Target, a DUF7455 domain-containing protein: MTTAVADRTLTAADRCDRCGAQAYVRVVLETSGGELLFCGHHARAVEATLRPQTSEWHDETSRLHEKAAVPAE

Starting nanobody (VHH): QVQLVESGGGLVQAGGSLRLSCAASGRTISGDIMAWFRQAPGKEREFVAAVDSGGSTYYADSVKGRFTISRDNAKNTVFLQMNSLKPEDTAVYYCAATPIIITTYIEEGFIYWGQGTQVTVSS

Backbone model:
């Protein structure tokens, strides 16, 4: 279900902090509030280590594939 | 835009010394783990040294006792003092930074990377 358009929807101008490819994942670090952007590849590579230390994990990788399987129920 | 720019590389005789610098811009590194990695031709990039935000240092076994990592947070810069250089230390040296909490110093844990500086140690 598509709800309201988020203010911070990632676009082609948003670049992976690791490699510079288009970013599809945006995260906010819990301790600093710092933002990091990742392509799908680097998000997957770092997720196990990084996700437990984030306050926000915004994943738009479904825009490359079928819709994400984690609906707001 | 975050940039890490390495300098201080060059050609040196075996037994000699070099000091590498890595100047950061676009973010303050005081809260980051800073590290040096290196890559010799035809080999995988390998960990050399790290310094965490608290100032604790970590070294690969191959460089312990010869290399010293340090940081100057006021200048937003990290250094690698390399002494007793050997031909096997020949590589491109990369500065890296991560704001992520990590327990293993591997390439995948570091977010920001410099372009590298060549160090060549002649026999």
């Amino acid at each position: 279900m598509t709800t309201a358009v988020a203010d911070r929807t990632l676009t082609a101008a948003d670049r992976c902090d690791r490699c510079g490819a288009q970013a599809y994942v945006r995260v906010v670090l819990e301790t600093s509030g710092g933002e990091l952007l990742f392509c799908g590849h680097h998000a997957r590579a770092v997720e196990a280590t990084l996700r437990p230390q984030t306050s926000e994990w915004h994943d738009e990788t479904s825009r490359l594939h079928e819709k994400a399987a984690v609906p707001a129920e | 835009q975050v940039q890490l720019v390495e300098s201080g590389g060059g050609l040196v005789q075996a037994g000699g010394s070099l000091r590498l610098s890595c100047a950061a811009s676009g973010r303050t590194i005081s809260g980051d783990i800073m590290a040096w990695f290196r890559q010799a031709p035809g080999k995988e990039r390998e960990f050399v040294a790290a310094v965490d935000s608290g100032g604790s240092t970590y070294y690969a076994d191959s460089v312990k006792g010869r290399f010293t990592i340090s940081r100057d947070n006021a200048k937003n810069t990290v250094f690698l003092q390399m002494n007793s250089l050997k031909p096997e230390d020949t590589a491109v040296y990369y500065c890296a930074a991560t704001p992520i909490i990590i327990t293993t110093y591997i390439e995948e844990g570091f977010i920001y990377w410099g372009q590298g500086t060549q160090v060549t140690v002649s026999s």

The target site comprises Leu29, Leu36 and Phe38 in strands, Ala45, Val46, Thr49 and Leu50 in helices, and Asp17, Arg18, Thr31 and Gln53 in loops. The nanobody meets it through CDR3, where every mutation below lies. Numbering is sequential along each chain, not by an antibody scheme. However plausible they look, all structures and binding effects here are predictions, not measurements.

The starting design is the first lead, and a mutation carries forward only if its variant improves on the current lead.

## Trial 1

Is the Ile101Asn variant predicted to bind more tightly or more loosely than the current lead?

Result: More loosely. Ile101 rests against the target's Gln53 and makes a backbone hydrogen bond to it. With the small, polar asparagine, the binding position becomes uncertain, perhaps because side-chain packing is lost.

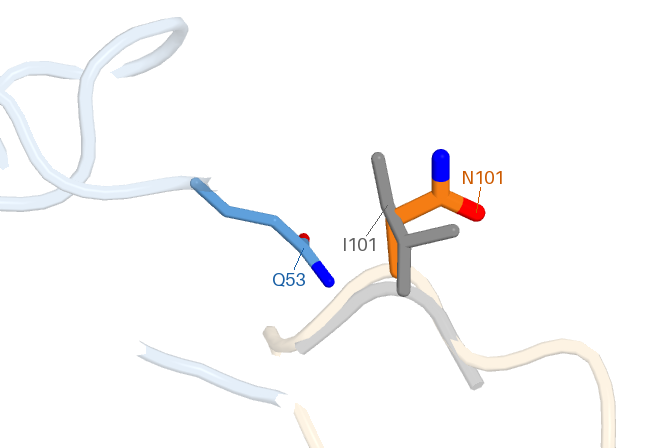
Ile101Asn beside Gln53, with the old side chain gray, the new one orange and target residues blue. The close-ups each come from a single predicted structure, whose polar contacts are dashed; the text follows the consensus of the predictions, so the two can differ.

## Trial 2

What is the likely effect of Ile100Arg, Glu108Thr and Ile111Arg together?

Result: Likely a large loss in binding. Ile100 lies against the target's Leu36 and Leu50, Ile111 against its Asp17 and Phe38, and Glu108 only grazes its Arg18. The variant has no reliable placement. Charges on mostly nonpolar surfaces are a plausible cause, but no mutation is isolated.

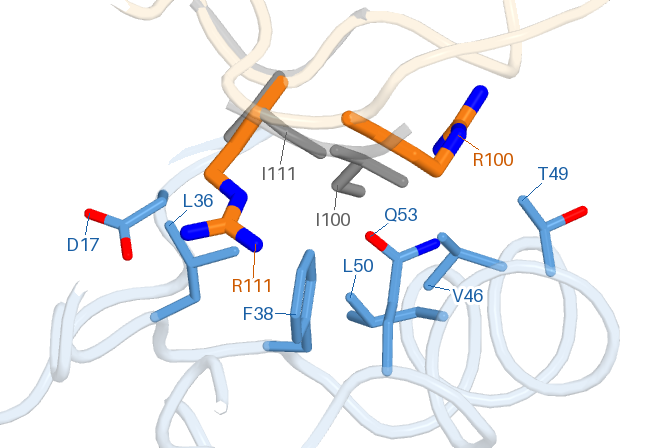
Ile100Arg and Ile111Arg laid onto the earlier design's pose, near target Asp17, Leu36, Phe38 and Leu50.

## Trial 3

What do Ile100Val, Glu107Tyr and Phe110Trp do to predicted affinity?

Result: They reduce it. Valine shortens a packing side chain, tyrosine cannot keep Glu107's salt bridge to the target's Arg18, and tryptophan enlarges a residue that only brushes Arg18. The binding position is unresolved, and any of the three could be responsible.

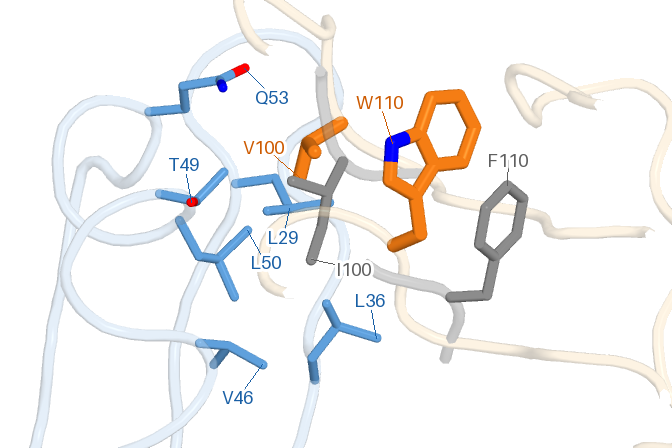
Ile100Val and Phe110Trp, with target Leu36, Val46 and Leu50.

## Trial 4

If built, would a variant with Ile100Tyr, Ile111Val and Tyr112Lys beat the current lead?

Result: Probably not; it is predicted to fall far short. Both packing isoleucines change size, and the Tyr112 ring that lies against the target's Asp17 is gone. No dependable complex emerges, and the three effects cannot be separated.

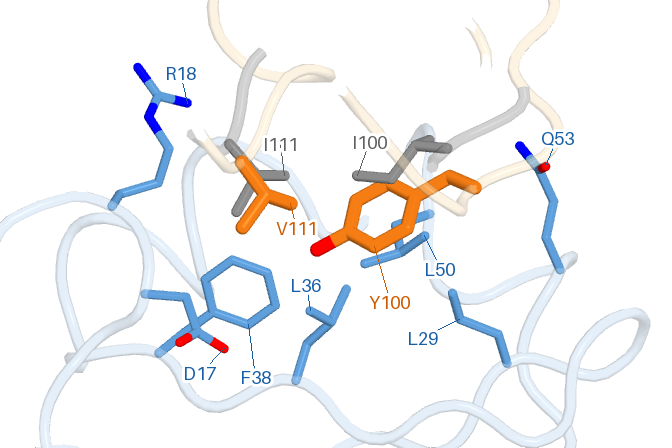
Ile100Tyr and Ile111Val, with target Asp17, Leu36, Phe38 and Leu50.

## Trial 5

Does Ile111Glu undermine the current lead's predicted binding?

Result: Yes, severely. Glutamate puts a negative charge where isoleucine meets the target's acidic Asp17 and aromatic Phe38. Repulsion and the cost of burying a charge could both contribute, though the modelled complex is too uncertain to tell.

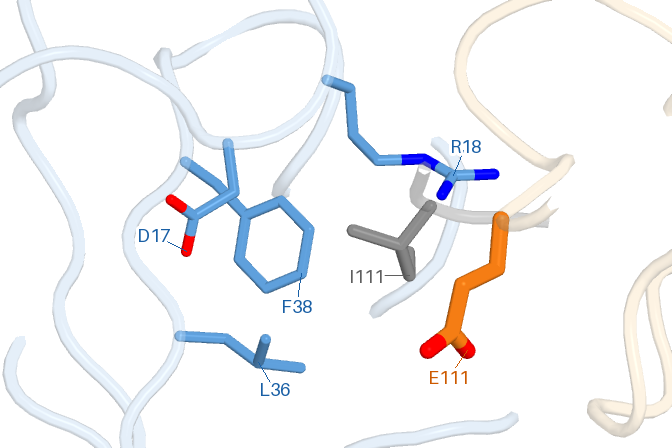
Ile111Glu near target Asp17 and Phe38.

## Trial 6

Is Phe110Leu expected to make a tighter or a looser binder?

Result: Much looser. Phe110 makes only glancing contact with the target's Arg18, yet with leucine the nanobody finds no clear position. That contact does not explain the loss; the ring may help shape CDR3.

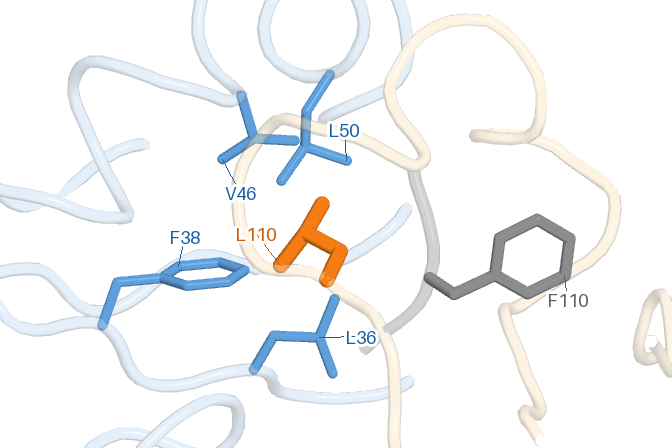
Phe110Leu laid onto the earlier design's pose, with target Leu36, Phe38, Val46 and Leu50.

## Trial 7

What is the likely effect of Ile111Gln?

Result: Likely a large loss in binding. Glutamine resembles glutamate without the charge, and it too leaves the complex poorly defined. Charge alone therefore seems not to be the problem: the target's Phe38 probably needs a nonpolar partner.

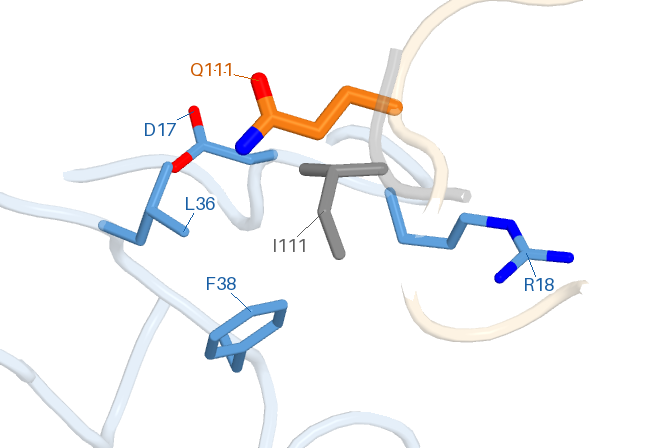
Ile111Gln near target Asp17 and Phe38.

## Trial 8

What does Ile106Pro do to predicted affinity?

Result: It raises it, and Pro106 joins the current lead. Neither residue keeps a consistent contact with the target, so contacts offer no explanation. Proline restricts the backbone and may hold CDR3 in a useful shape.

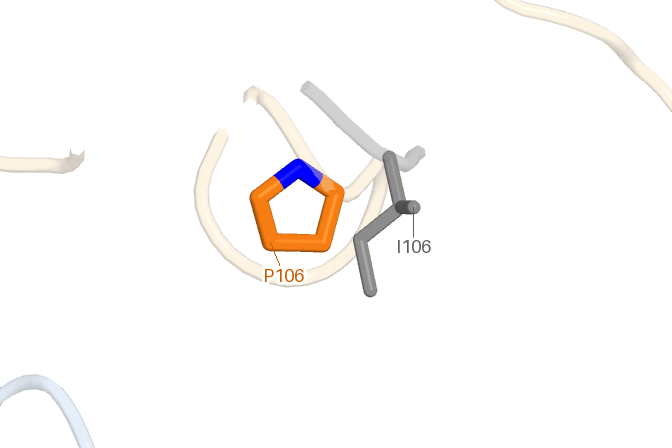
Ile106Pro, with no target residue close enough to be drawn.

## Trial 9

If built, would the Ile100Leu variant beat the current lead?

Result: Probably not; it is predicted to fall short. Isoleucine reaches the target's Leu36 and Leu50, while leucine keeps only Leu50. The two are equal in size, so the position of the branch appears to matter.

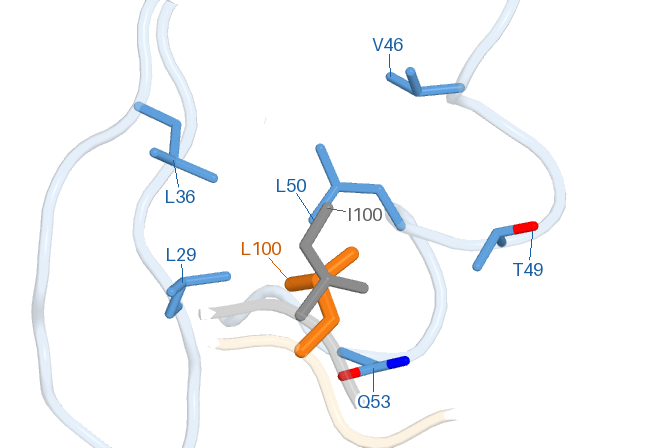
Ile100Leu, with target Leu36 and Leu50.

## Trial 10

Do Ile101Arg, Thr104Glu and Tyr105Phe together undermine the current lead's predicted binding?

Result: No, they build on it, and all three carry forward. Arg101 keeps the backbone hydrogen bond to the target's Gln53, while positions 104 and 105 have no lasting target contact before or after. The contacts do not explain the gain, and no single mutation can take the credit.

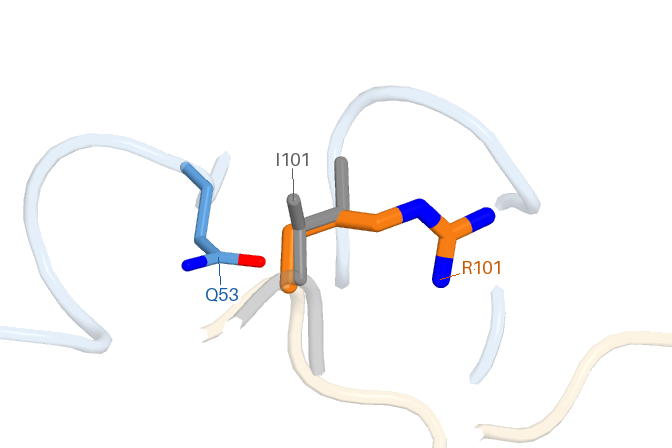
Ile101Arg beside target Gln53.

## Trial 11

Is Ile111Thr predicted to bind more tightly or more loosely?

Result: Far more loosely. Threonine branches at the same carbon as isoleucine but is shorter and carries a hydroxyl. The nanobody no longer settles convincingly, suggesting that branching alone cannot preserve the fit against the target's Asp17 and Phe38.

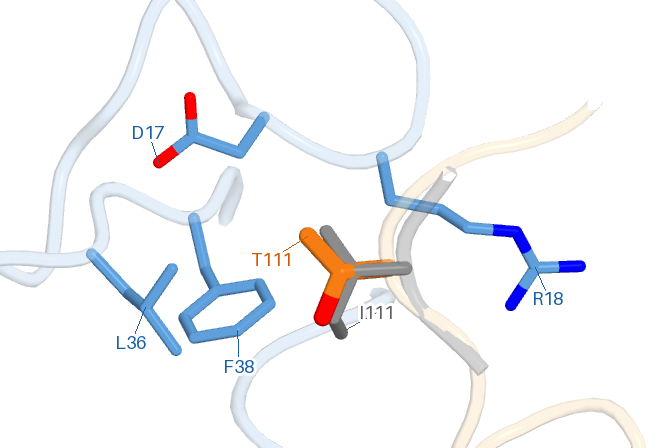
Ile111Thr near target Asp17 and Phe38.

## Trial 12

What is the likely effect of Ile102Asp, Gly109Ala and Tyr112Phe together?

Result: Likely a loss in binding. Asp102 sits against the target's Thr49, which isoleucine only grazed. Position 109 still just brushes the target's Val46, and position 112 its Asp17 and Leu36. Meanwhile the nanobody's Ile100 loses its packing on Leu36. Which change causes the loss remains open.

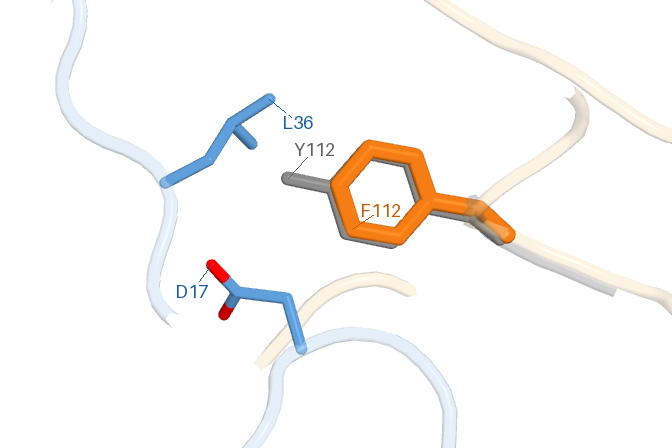
Tyr112Phe near target Asp17 and Leu36.

## Trial 13

What does Arg101Pro do to predicted affinity?

Result: It reduces it sharply. Arg101 makes a backbone hydrogen bond to the target's Gln53, whereas the proline variant has no trustworthy placement. Proline lacks a backbone NH and constrains the chain, either of which could disrupt that bond.

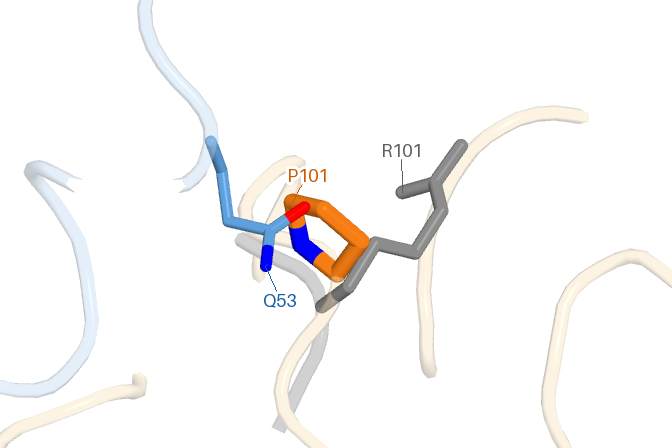
Arg101Pro beside target Gln53.

## Trial 14

If built, would the Arg101Tyr variant beat the current lead?

Result: Probably not; it is expected to bind less well. Tyrosine keeps the backbone hydrogen bond to the target's Gln53, so contacts do not account for the difference. The side chain seems to matter too, perhaps through its charge or flexibility.

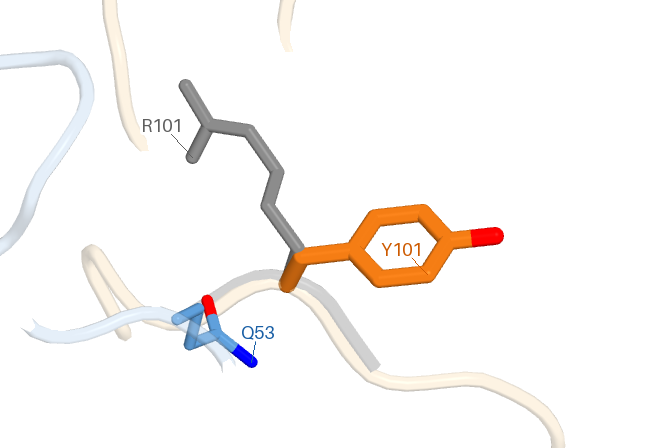
Arg101Tyr beside target Gln53.

## Trial 15

Does Gly109Leu undermine the current lead's predicted binding?

Result: No, it builds on it, and Leu109 carries forward. Glycine hardly reaches the target's Val46, while leucine nestles against both Val46 and Thr49. This added nonpolar contact with the helix probably outweighs the packing that the nanobody's Ile100 loses on the target's Leu36.

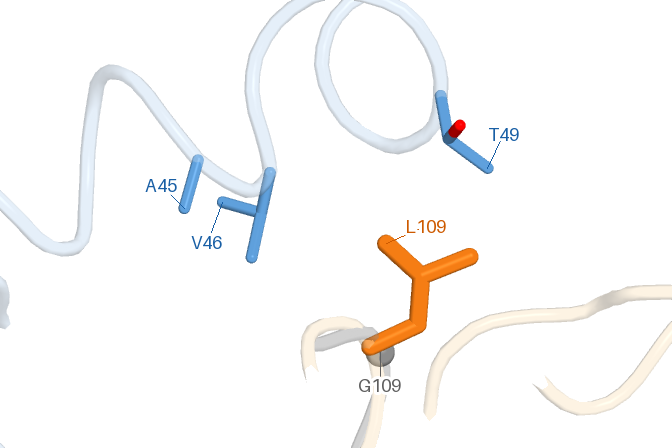
Gly109Leu against target Ala45, Val46 and Thr49.

## Trial 16

Is Leu109Tyr expected to make a tighter or a looser binder?

Result: Looser. Tyrosine keeps contact with the target's Val46 and Thr49 and even adds a hydrogen bond to Thr49. An extra bond is no guarantee of a gain; the large, flat ring may fit this surface less well than leucine.

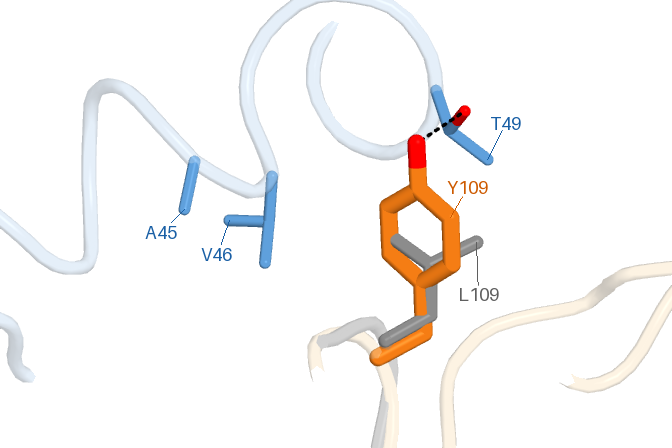
Leu109Tyr against target Ala45, Val46 and Thr49.

## Trial 17

What is the likely effect of Tyr112Lys?

Result: Likely a large loss in binding. Tyr112 lightly touches the target's Asp17 and Leu36, and lysine trades this for a salt bridge with Asp17. The contacts alone do not explain the drop. Exposed salt bridges often contribute little, and the ring may support the loop.

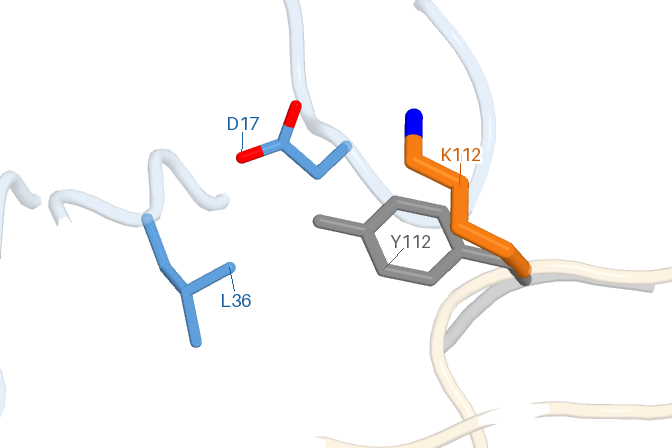
Tyr112Lys near target Asp17 and Leu36.

## Trial 18

What does Ile111Met do to predicted affinity?

Result: It reduces it greatly. Methionine keeps the target's Phe38 but exchanges contact with Asp17 for Leu36. Being nonpolar is apparently not enough: alongside the other variants here, this points to a need for isoleucine's particular size and shape.

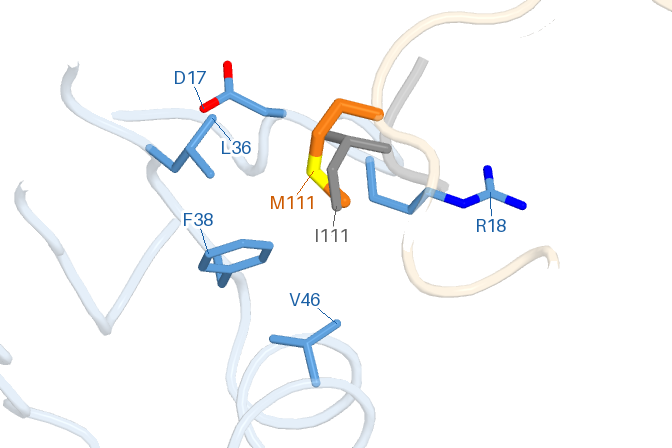
Ile111Met, with target Asp17, Leu36 and Phe38.

## Trial 19

If built on the current lead, would the Ile100Leu variant beat it?

Result: Probably not; it is predicted to fall short, as in trial 9. Ile100 now lies against the target's Val46 and Leu50, and leucine again keeps only Leu50. In both settings, isoleucine's branching seems to let it span two nonpolar partners.

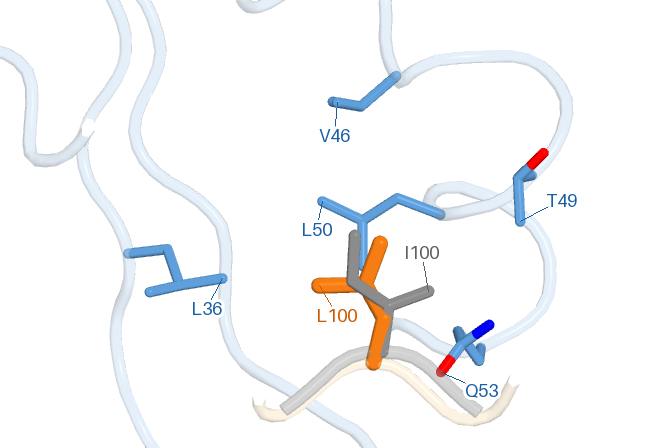
Ile100Leu, with target Val46 and Leu50.

## What this target wants

The best design overall comes from trial 15 and carries Ile101Arg, Thr104Glu, Tyr105Phe, Ile106Pro and Gly109Leu. It is predicted to bind far better than the start, with a confidently modelled interface.

Final nanobody: QVQLVESGGGLVQAGGSLRLSCAASGRTISGDIMAWFRQAPGKEREFVAAVDSGGSTYYADSVKGRFTISRDNAKNTVFLQMNSLKPEDTAVYYCAATPIRITEFPEELFIYWGQGTQVTVSS

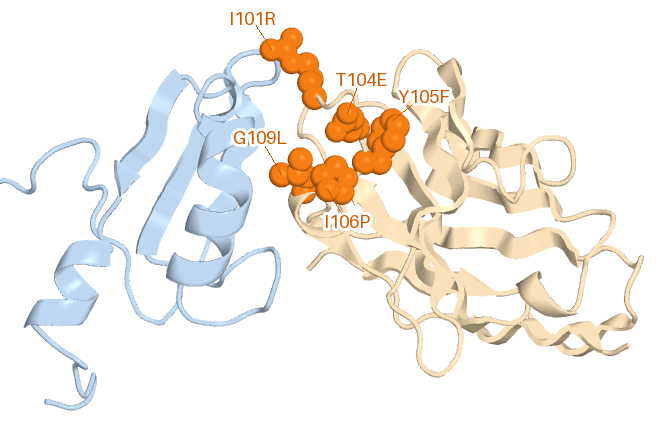
The final complex, with the target pale blue, the nanobody pale orange and side chains that differ from the start as orange spheres.

The predictions favor a closely fitted, nonpolar CDR3 surface. The nanobody's Pro99 covers the target's Leu29 and Leu36, Ile100 its Val46 and Leu50, Leu109 its Val46 and Thr49, and Ile111 its Asp17 and Phe38. Isoleucine is preferred at 100 and especially at 111, and leucine does better than glycine or tyrosine at 109.

Backbone hydrogen bonds link the nanobody's Arg101 to the target's Gln53 and its Phe110 to Arg18. In the framework, Trp113 also rests on Arg18, while the nanobody's Arg45 brings a like charge close to it, a possible liability that no trial tests. Away from the target, the predictions favor Pro106, and they support Glu104 and Phe105 only as a set with Arg101.

They argue against polar or charged side chains at 111, proline at 101, and giving up the aromatic rings at 110 and 112. They also caution against similar-looking hydrophobic swaps at 100 and 111, and against trading a good fit for an extra hydrogen bond or salt bridge.